Fitting an antibody to a charged helical surface on CowN

The helices at this site on CowN, the N(2)-fixation sustaining protein of Halorhodospira halophila, mix arginines and carboxylates with nonpolar side chains. A binder must cover the greasy patches while compensating each charge it strips of water.

Target sequence: MATADHEATGLDCDHAIRRLLRRIDAHIADEPRDSPVRRYLERELGGREGTEADTRLVVHAQINVVRELFERRSDADGLRLLSNIERECC

Starting antibody Fv: VH: EVQLVQSGAEVKKPGSSVKVSCKASGGIFRSYFISWVRQAPGQGLEWMGVINPSNGITNYAQKFQGRVTITADESTSTAYMELSSLRSEDTAVYYCARLPEKPGTGEPNYWGQGTLVTVSS VL: NFMLTQPHSVSESPGKTVTISCTRSSGSIGFLWVQWYQQRPGSAPTTVIYEDDERPSGVPDRFSGSIDSSSNSASLTISGLKTEDEADYYCQSKELFKFIWVFGGGTKLTVL

Co-folded model of the target and the binder:
Amino acid sequence: MATADHEATGLDCDHAIRRLLRRIDAHIADEPRDSPVRRYLERELGGREGTEADTRLVVHAQINVVRELFERRSDADGLRLLSNIERECC
Amino acid sequence: EVQLVQSGAEVKKPGSSVKVSCKASGGIFRSYFISWVRQAPGQGLEWMGVINPSNGITNYAQKFQGRVTITADESTSTAYMELSSLRSEDTAVYYCARLPEKPGTGEPNYWGQGTLVTVSS
Amino acid sequence: NFMLTQPHSVSESPGKTVTISCTRSSGSIGFLWVQWYQQRPGSAPTTVIYEDDERPSGVPDRFSGSIDSSSNSASLTISGLKTEDEADYYCQSKELFKFIWVFGGGTKLTVL
Repeated sequence: MATADHEATGLDCDHAIRRLLRRIDAHIADEPRDSPVRRYLERELGGREGTEADTRLVVHAQINVVRELFERRSDADGLRLLSNIERECC
Repeated sequence: EVQLVQSGAEVKKPGSSVKVSCKASGGIFRSYFISWVRQAPGQGLEWMGVINPSNGITNYAQKFQGRVTITADESTSTAYMELSSLRSEDTAVYYCARLPEKPGTGEPNYWGQGTLVTVSS
Repeated sequence: NFMLTQPHSVSESPGKTVTISCTRSSGSIGFLWVQWYQQRPGSAPTTVIYEDDERPSGVPDRFSGSIDSSSNSASLTISGLKTEDEADYYCQSKELFKFIWVFGGGTKLTVL
């Protein structure tokens, strides 16, 4: 009975968010400099680097844009990570 | 097996240009970024710029903007760094480094052996 | 732009443990990839830690990396020090979404 919630307790959300940001960063490096999605995410996520804003809330607000990026880039592992974060950390 | 083999040492006069090559083997060339780093005698590592060989996009450190040009030739798996308007303070060992395009692949950055460029009159 | 600050030098005896710090001046250390490089005299750098705490094949497990968000720093820890560990050590990170690498100033490790 006490073991029924093992999946719910397995995700380290701070670590998962860092992994997500690093995946986004890698995909952005492959985008043309004038890419609308690159410019948008650089503004919304990069402009908040070093602020007191809650990183989880900032990333969550952009989750649909990130999903679209990963879909365009065919990043299946990134999409699984994003789904896990959305389910467990938001 | 990953190898980055750079061109040989060069002696240049002030005002001239140098072009250093970096031939990569092991893996798919366009799947990795190539970064260029230099080290003046007795000094630390200084980043110069990067190229993504798959699309040719570059980014340069502000200090070198306007003097450095980084290019890549997929057909020969070779990256190049050209530094123009050389000065004596450009005397350094120049390194290329290869890094994976995607994080979490289990691969570290790999370094070339270095190329000494001496700028003297 | 940010700076990564390392101690200029550290020393310790064979068999002991040393920790080399790498403090980021602005922005969060936790958003970034931190790599650690070893450079022996006359040689090119080699990677001893990548992605904060991962070891390349062939690097002994006495090398470890960590991140401390509260001090905004990364650390390289070398336990069981050997004389061959005597080298310069550099941390490296990048700006988020900008492909700009930043190196620490380097730390000379002396093994007495």

All structures and binding outcomes here are computed predictions, not measurements. Each design is compared with the incumbent, the best so far, and its edits are kept only if it takes over. Binder residues are marked heavy or light; all others are the target's. Numbering is sequential along each chain.

Design 1. Would heavy K102F + light W33A count as affinity-maturing? Result: No, predicted affinity stays flat. Heavy Lys102 only grazes Ala26, whereas phenylalanine lies against Arg23, Ala26 and His27. Light Ala33 gives up most of the tryptophan's contact with Arg22, and the binder shifts, losing two salt bridges.

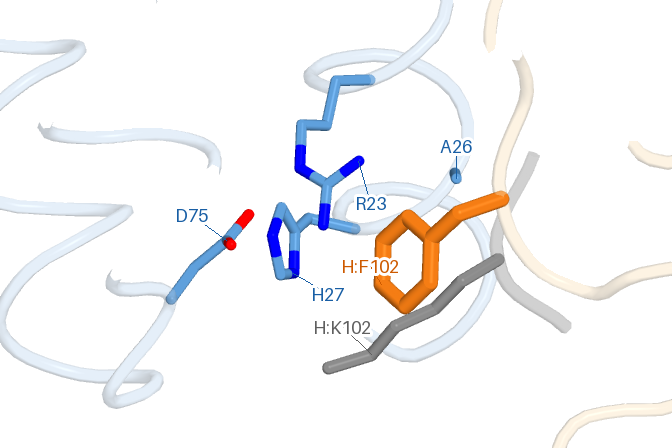
Heavy K102F beside Arg23, Ala26 and His27, with the old side chain gray, the new one orange and target residues blue. In every panel, a dashed line is a polar contact in that particular model; the description keeps to bonds found in a majority of the models.

Design 2. Is binding better after light W33T, or not? Result: Not better; predicted binding is unchanged. Threonine still rests against Arg22, suggesting that this framework position can manage without a large ring.

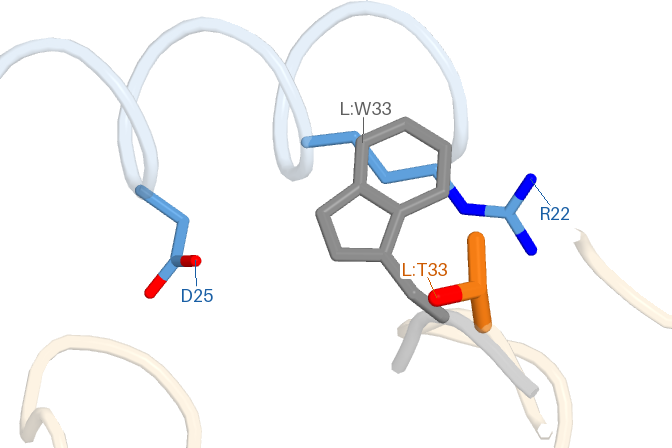
Light W33T with Arg22 and Asp25.

Design 3. Would you expect light W33A alone to help engage the target? Result: No, modelled engagement seems unaffected. Contact with Arg22 dwindles, but the binder repositions and heavy Asn52 and heavy Asn55 gain hydrogen bonds to the target backbone, perhaps compensating.

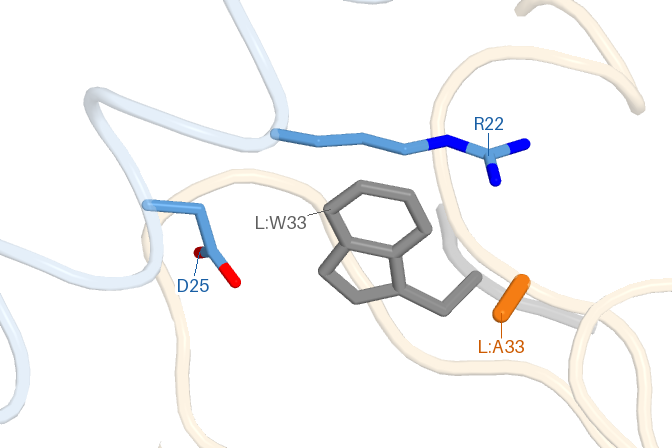
Light W33A with Arg22 and Asp25.

Design 4. Before light L32D goes on the order sheet, does it hurt binding? Result: Yes, predicted binding suffers. Leucine in CDR-L1 merely brushes Glu49; aspartate pairs with Arg22 but sits close to Asp25. That repulsion, with light Phe31 leaving Leu21 and Thr55, may outweigh the new salt bridge.

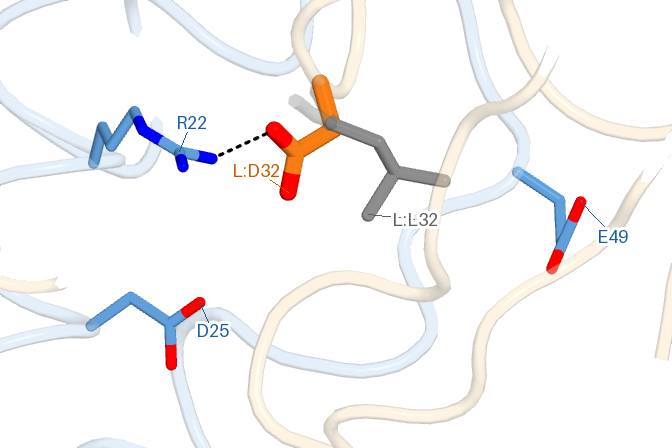
Light L32D among Arg22, Asp25 and Glu49.

Design 5. Would light S28R mature affinity? Result: No, it erodes predicted affinity. Serine scarcely meets Glu49, while arginine covers Gly50 and Thr51 and hydrogen-bonds to the backbone of Thr51 and Ala53. However, heavy Phe33 and light Phe99 both come off Ala29, a possible cost.

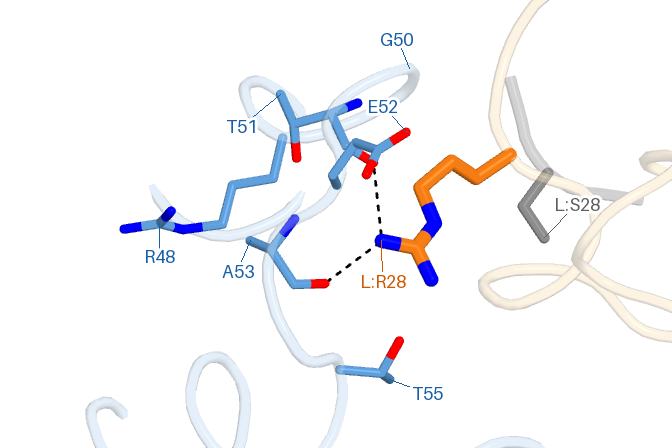
Light S28R near Gly50, Thr51 and Ala53.

Design 6. Is binding better after heavy I57V + light F99Q? Result: No, it is computed to be about the same. Heavy residue 57 stays at the fringe near Arg33. Light Gln99 trades aromatic packing against Ala29 for glancing contact with Asp25 and Ala29, and the binder settles differently.

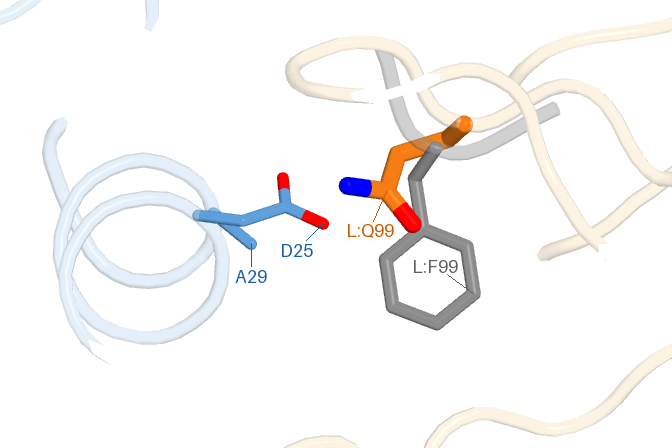
Light F99Q with Asp25 and Ala29.

Design 7. Would you expect light S28N to help engagement? Result: No, the prediction is that it probably hinders. Asparagine adds a hydrogen bond to Glu52 that serine lacks, but the binder moves, separating light Asp52 from Arg18 and light Leu96 from Asp25.

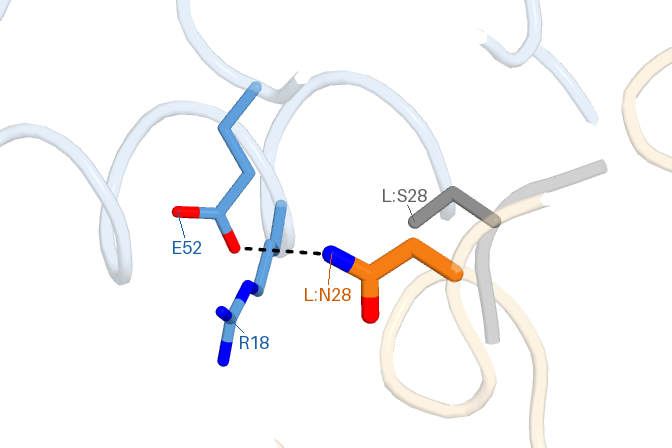
Light S28N with Arg18 and Glu52.

Design 8. Before we order heavy K102F + light F99Q, does the pair hurt binding? Result: No, it is predicted to help, and this becomes the incumbent. Heavy Phe102 turns lysine's slight contact into packing against Ala26 and His27, while light Gln99 loosens contact with Ala29. CDR-H2 gains hydrogen bonds to Asp30 and the Ala29 backbone. A ring plausibly suits this helix face, but neither edit is tested alone, and each has appeared in a neutral pair.

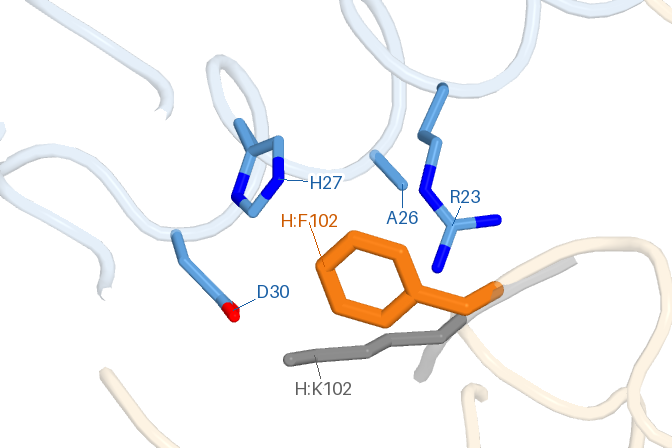
Heavy K102F with Arg23, Ala26, His27 and Asp30.

Design 9. Is light D52E an affinity-maturing change? Result: No, computed affinity falls. In the incumbent, light Asp52 pairs with Arg22; the longer glutamate pairs with Arg18. The recently gained CDR-H2 hydrogen bonds disappear, which may explain why conserving charge is not enough.

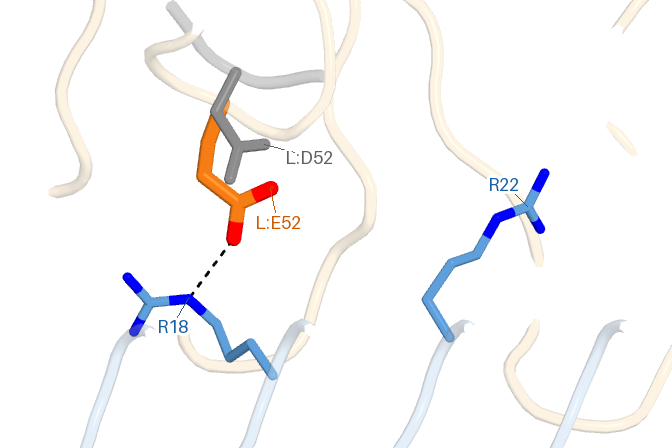
Light D52E with Arg18 and Arg22.

Design 10. Is binding better after light G30S + light F31Y, or not? Result: Not better; the prediction holds level. Light Ser30 keeps glycine's backbone bond to Arg18 and adds a hydrogen bond to Glu52. Light Tyr31 retains packing against Leu21, Glu49 and Thr55, and hydrogen-bonds to Thr55 and the Arg48 backbone. These bonds may only repay those lost with water.

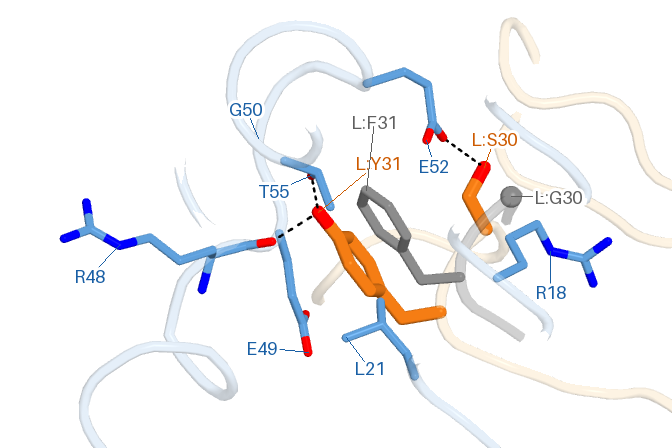
Light G30S + light F31Y near Arg18, Arg48, Glu52 and Thr55.

Design 11. Should light S28Q help the binder engage? Result: No, predicted engagement seems unaffected. Where serine makes only faint contact, glutamine lies along Gly50, Thr51 and Glu52 and bonds backbone to backbone with Glu49. Elsewhere, heavy Asn52 loses its bond to Asp30.

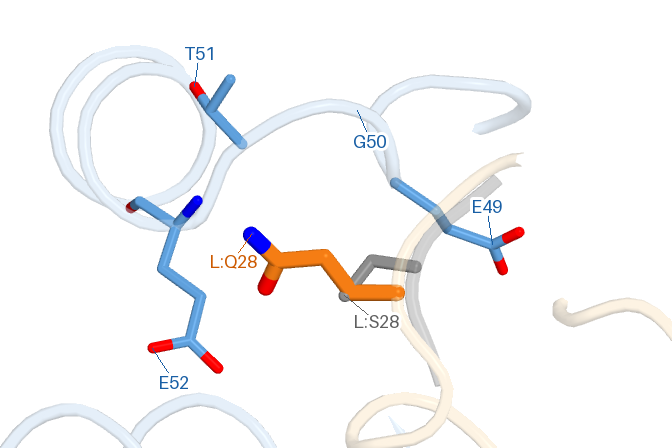
Light S28Q with Glu49, Gly50, Thr51 and Glu52.

Design 12. Before ordering light G30F, should we expect harm? Result: No, it is essentially neutral in the model. The backbone bond to Arg18 survives, and the ring reaches Asp14, His15 and Arg18. Hydrogen bonds lost between CDR-H2 and Asp30 may offset that extra surface.

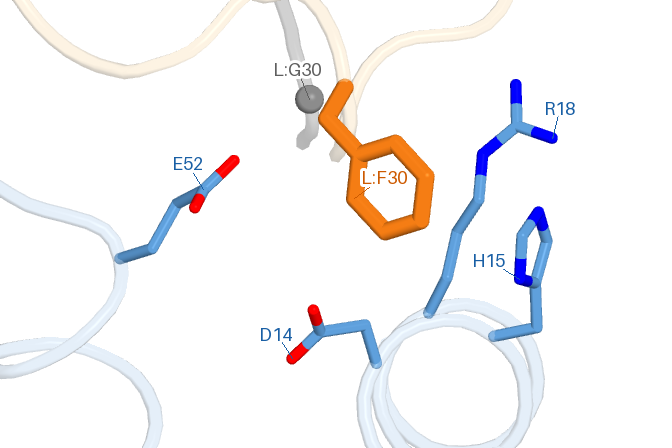
Light G30F with Asp14, His15 and Arg18.

Design 13. Would heavy E101K count as affinity-maturing? Result: Yes, it raises predicted affinity and joins the incumbent. Glutamate in CDR-H3 holds a negative charge beside Asp30, whereas lysine forms a salt bridge with it. No other contact changes, so turning repulsion into attraction is the likely reason.

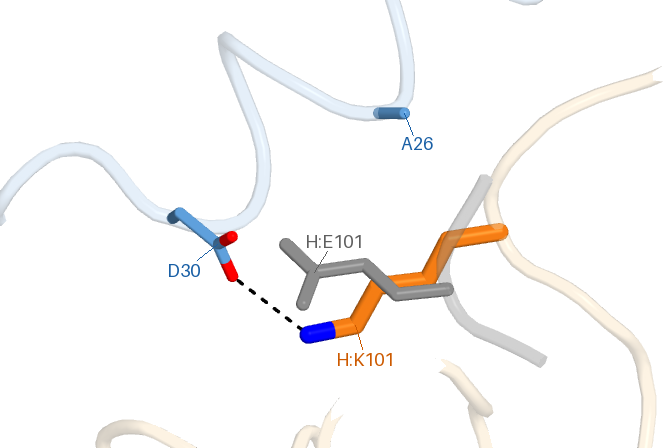
Heavy E101K with Ala26 and Asp30.

Design 14. Is binding better after heavy N59W + light S28N? Result: No, predicted binding is unchanged. Neither original residue contacts the target consistently in the incumbent. Heavy Trp59 only skims Glu42, as light Asn28 does Glu52, so both remain peripheral.

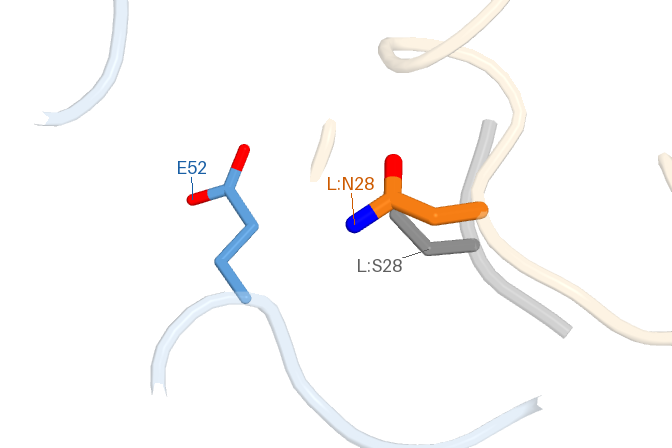
Light S28N near Glu52, with the old binder laid onto the new pose.

Design 15. Would you expect heavy P103W to help engagement? Result: No, computed engagement stays about level. Proline rests on Arg22 and Arg23; tryptophan spans His15, Arg19 and Arg22. Light Asp52 loses its bridge to Arg22, so the added bulk appears to exchange one set of contacts for another.

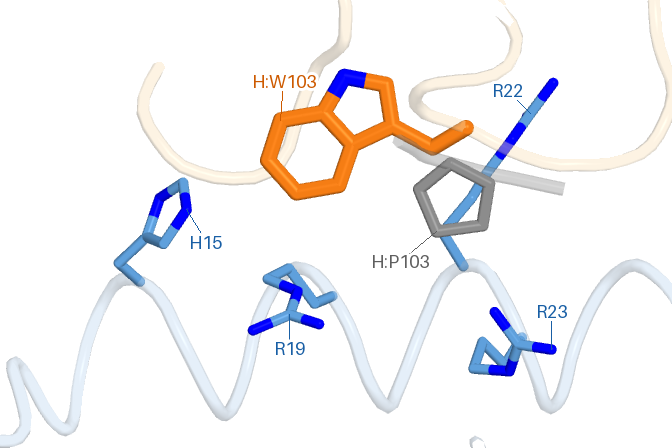
Heavy P103W with His15, Arg19, Arg22 and Arg23.

Design 16. Before heavy S54L goes on order, does it hurt binding? Result: No, it is predicted to be neutral. Serine's hydrogen bond to Asp30 gives way to leucine packing against the same residue. Asp30 keeps other polar partners, which may make that bond dispensable.

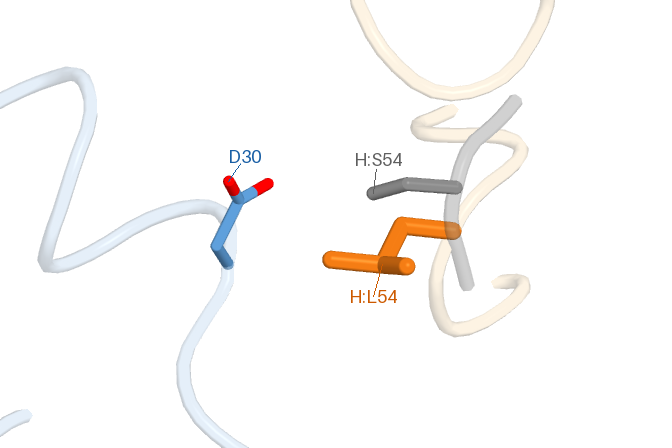
Heavy S54L beside Asp30.

Design 17. Would light W33E mature affinity? Result: No, modelled affinity stays flat. Glutamate lies against Arg22 as tryptophan does and adds a salt bridge. The cost of dehydrating a carboxylate may cancel the attraction.

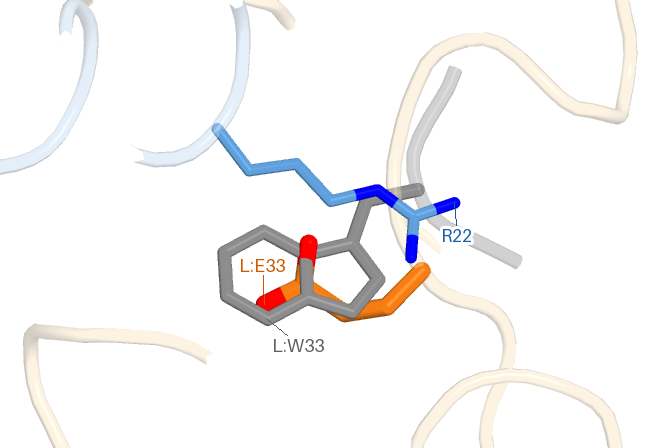
Light W33E beside Arg22.

Design 18. Is binding better after heavy G104A, or not? Result: Better, by prediction, and the edit is kept. Neither glycine nor alanine makes lasting contact with the target. Elsewhere, the heavy Pro100 backbone bonds to Arg22, light Phe31 meets Glu49 and light Trp33 meets Leu21, while light Asp52 releases Arg22. Alanine may restrict CDR-H3 to a useful shape, but the contacts do not establish this.

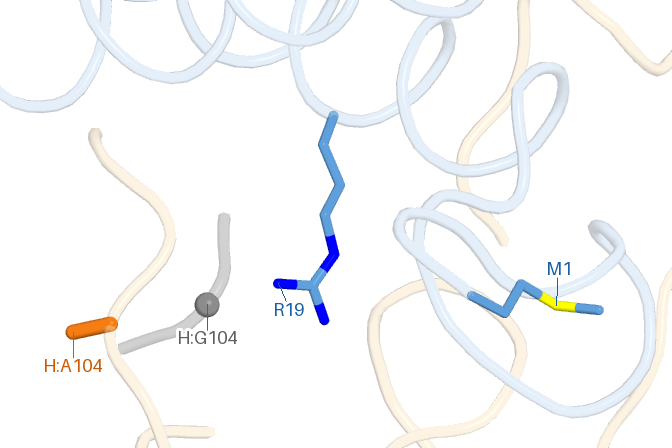
Heavy G104A with Met1 and Arg19.

The best overall is design 18, carrying heavy E101K + heavy K102F + heavy G104A + light F99Q. Its interface is modelled with confidence, and its predicted binding is far better than the starting design's.

Final sequence: VH: EVQLVQSGAEVKKPGSSVKVSCKASGGIFRSYFISWVRQAPGQGLEWMGVINPSNGITNYAQKFQGRVTITADESTSTAYMELSSLRSEDTAVYYCARLPKFPATGEPNYWGQGTLVTVSS VL: NFMLTQPHSVSESPGKTVTISCTRSSGSIGFLWVQWYQQRPGSAPTTVIYEDDERPSGVPDRFSGSIDSSSNSASLTISGLKTEDEADYYCQSKELFKQIWVFGGGTKLTVL

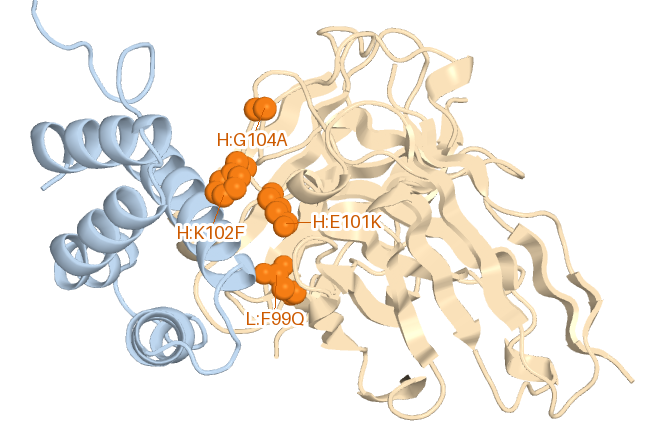
The final complex, with the target pale blue, the binder pale orange and side chains that differ from the start as orange spheres.

The predictions favor a binder with aromatic anchors surrounded by matched charges. In the final model, light Phe97 fills a patch including Ile24, Ile28, Leu41 and Leu45, while light Phe31 covers Arg48, Glu49, Thr55 and Val58. Heavy Phe102 lies across Arg23, Ala26 and His27, and is favored jointly with light Gln99, which hydrogen-bonds to Asp25.

Positive side chains suit the target's aspartates: heavy Lys101 faces Asp30 and light Lys94 faces Asp25. Acids at light 51, 52 and 54 meet Arg18, Arg19 and Arg22, and small polar CDR-H2 residues bond to Asp30 and the Ala29 backbone. Alanine is preferred to glycine at heavy 104.

The predictions argue against acids at heavy 101 or light 32, a longer acid at light 52, and arginine at light 28. Light 33 tolerates varied side chains, while extra bulk at light 30, heavy 54 or heavy 103 brings no expected gain in binding.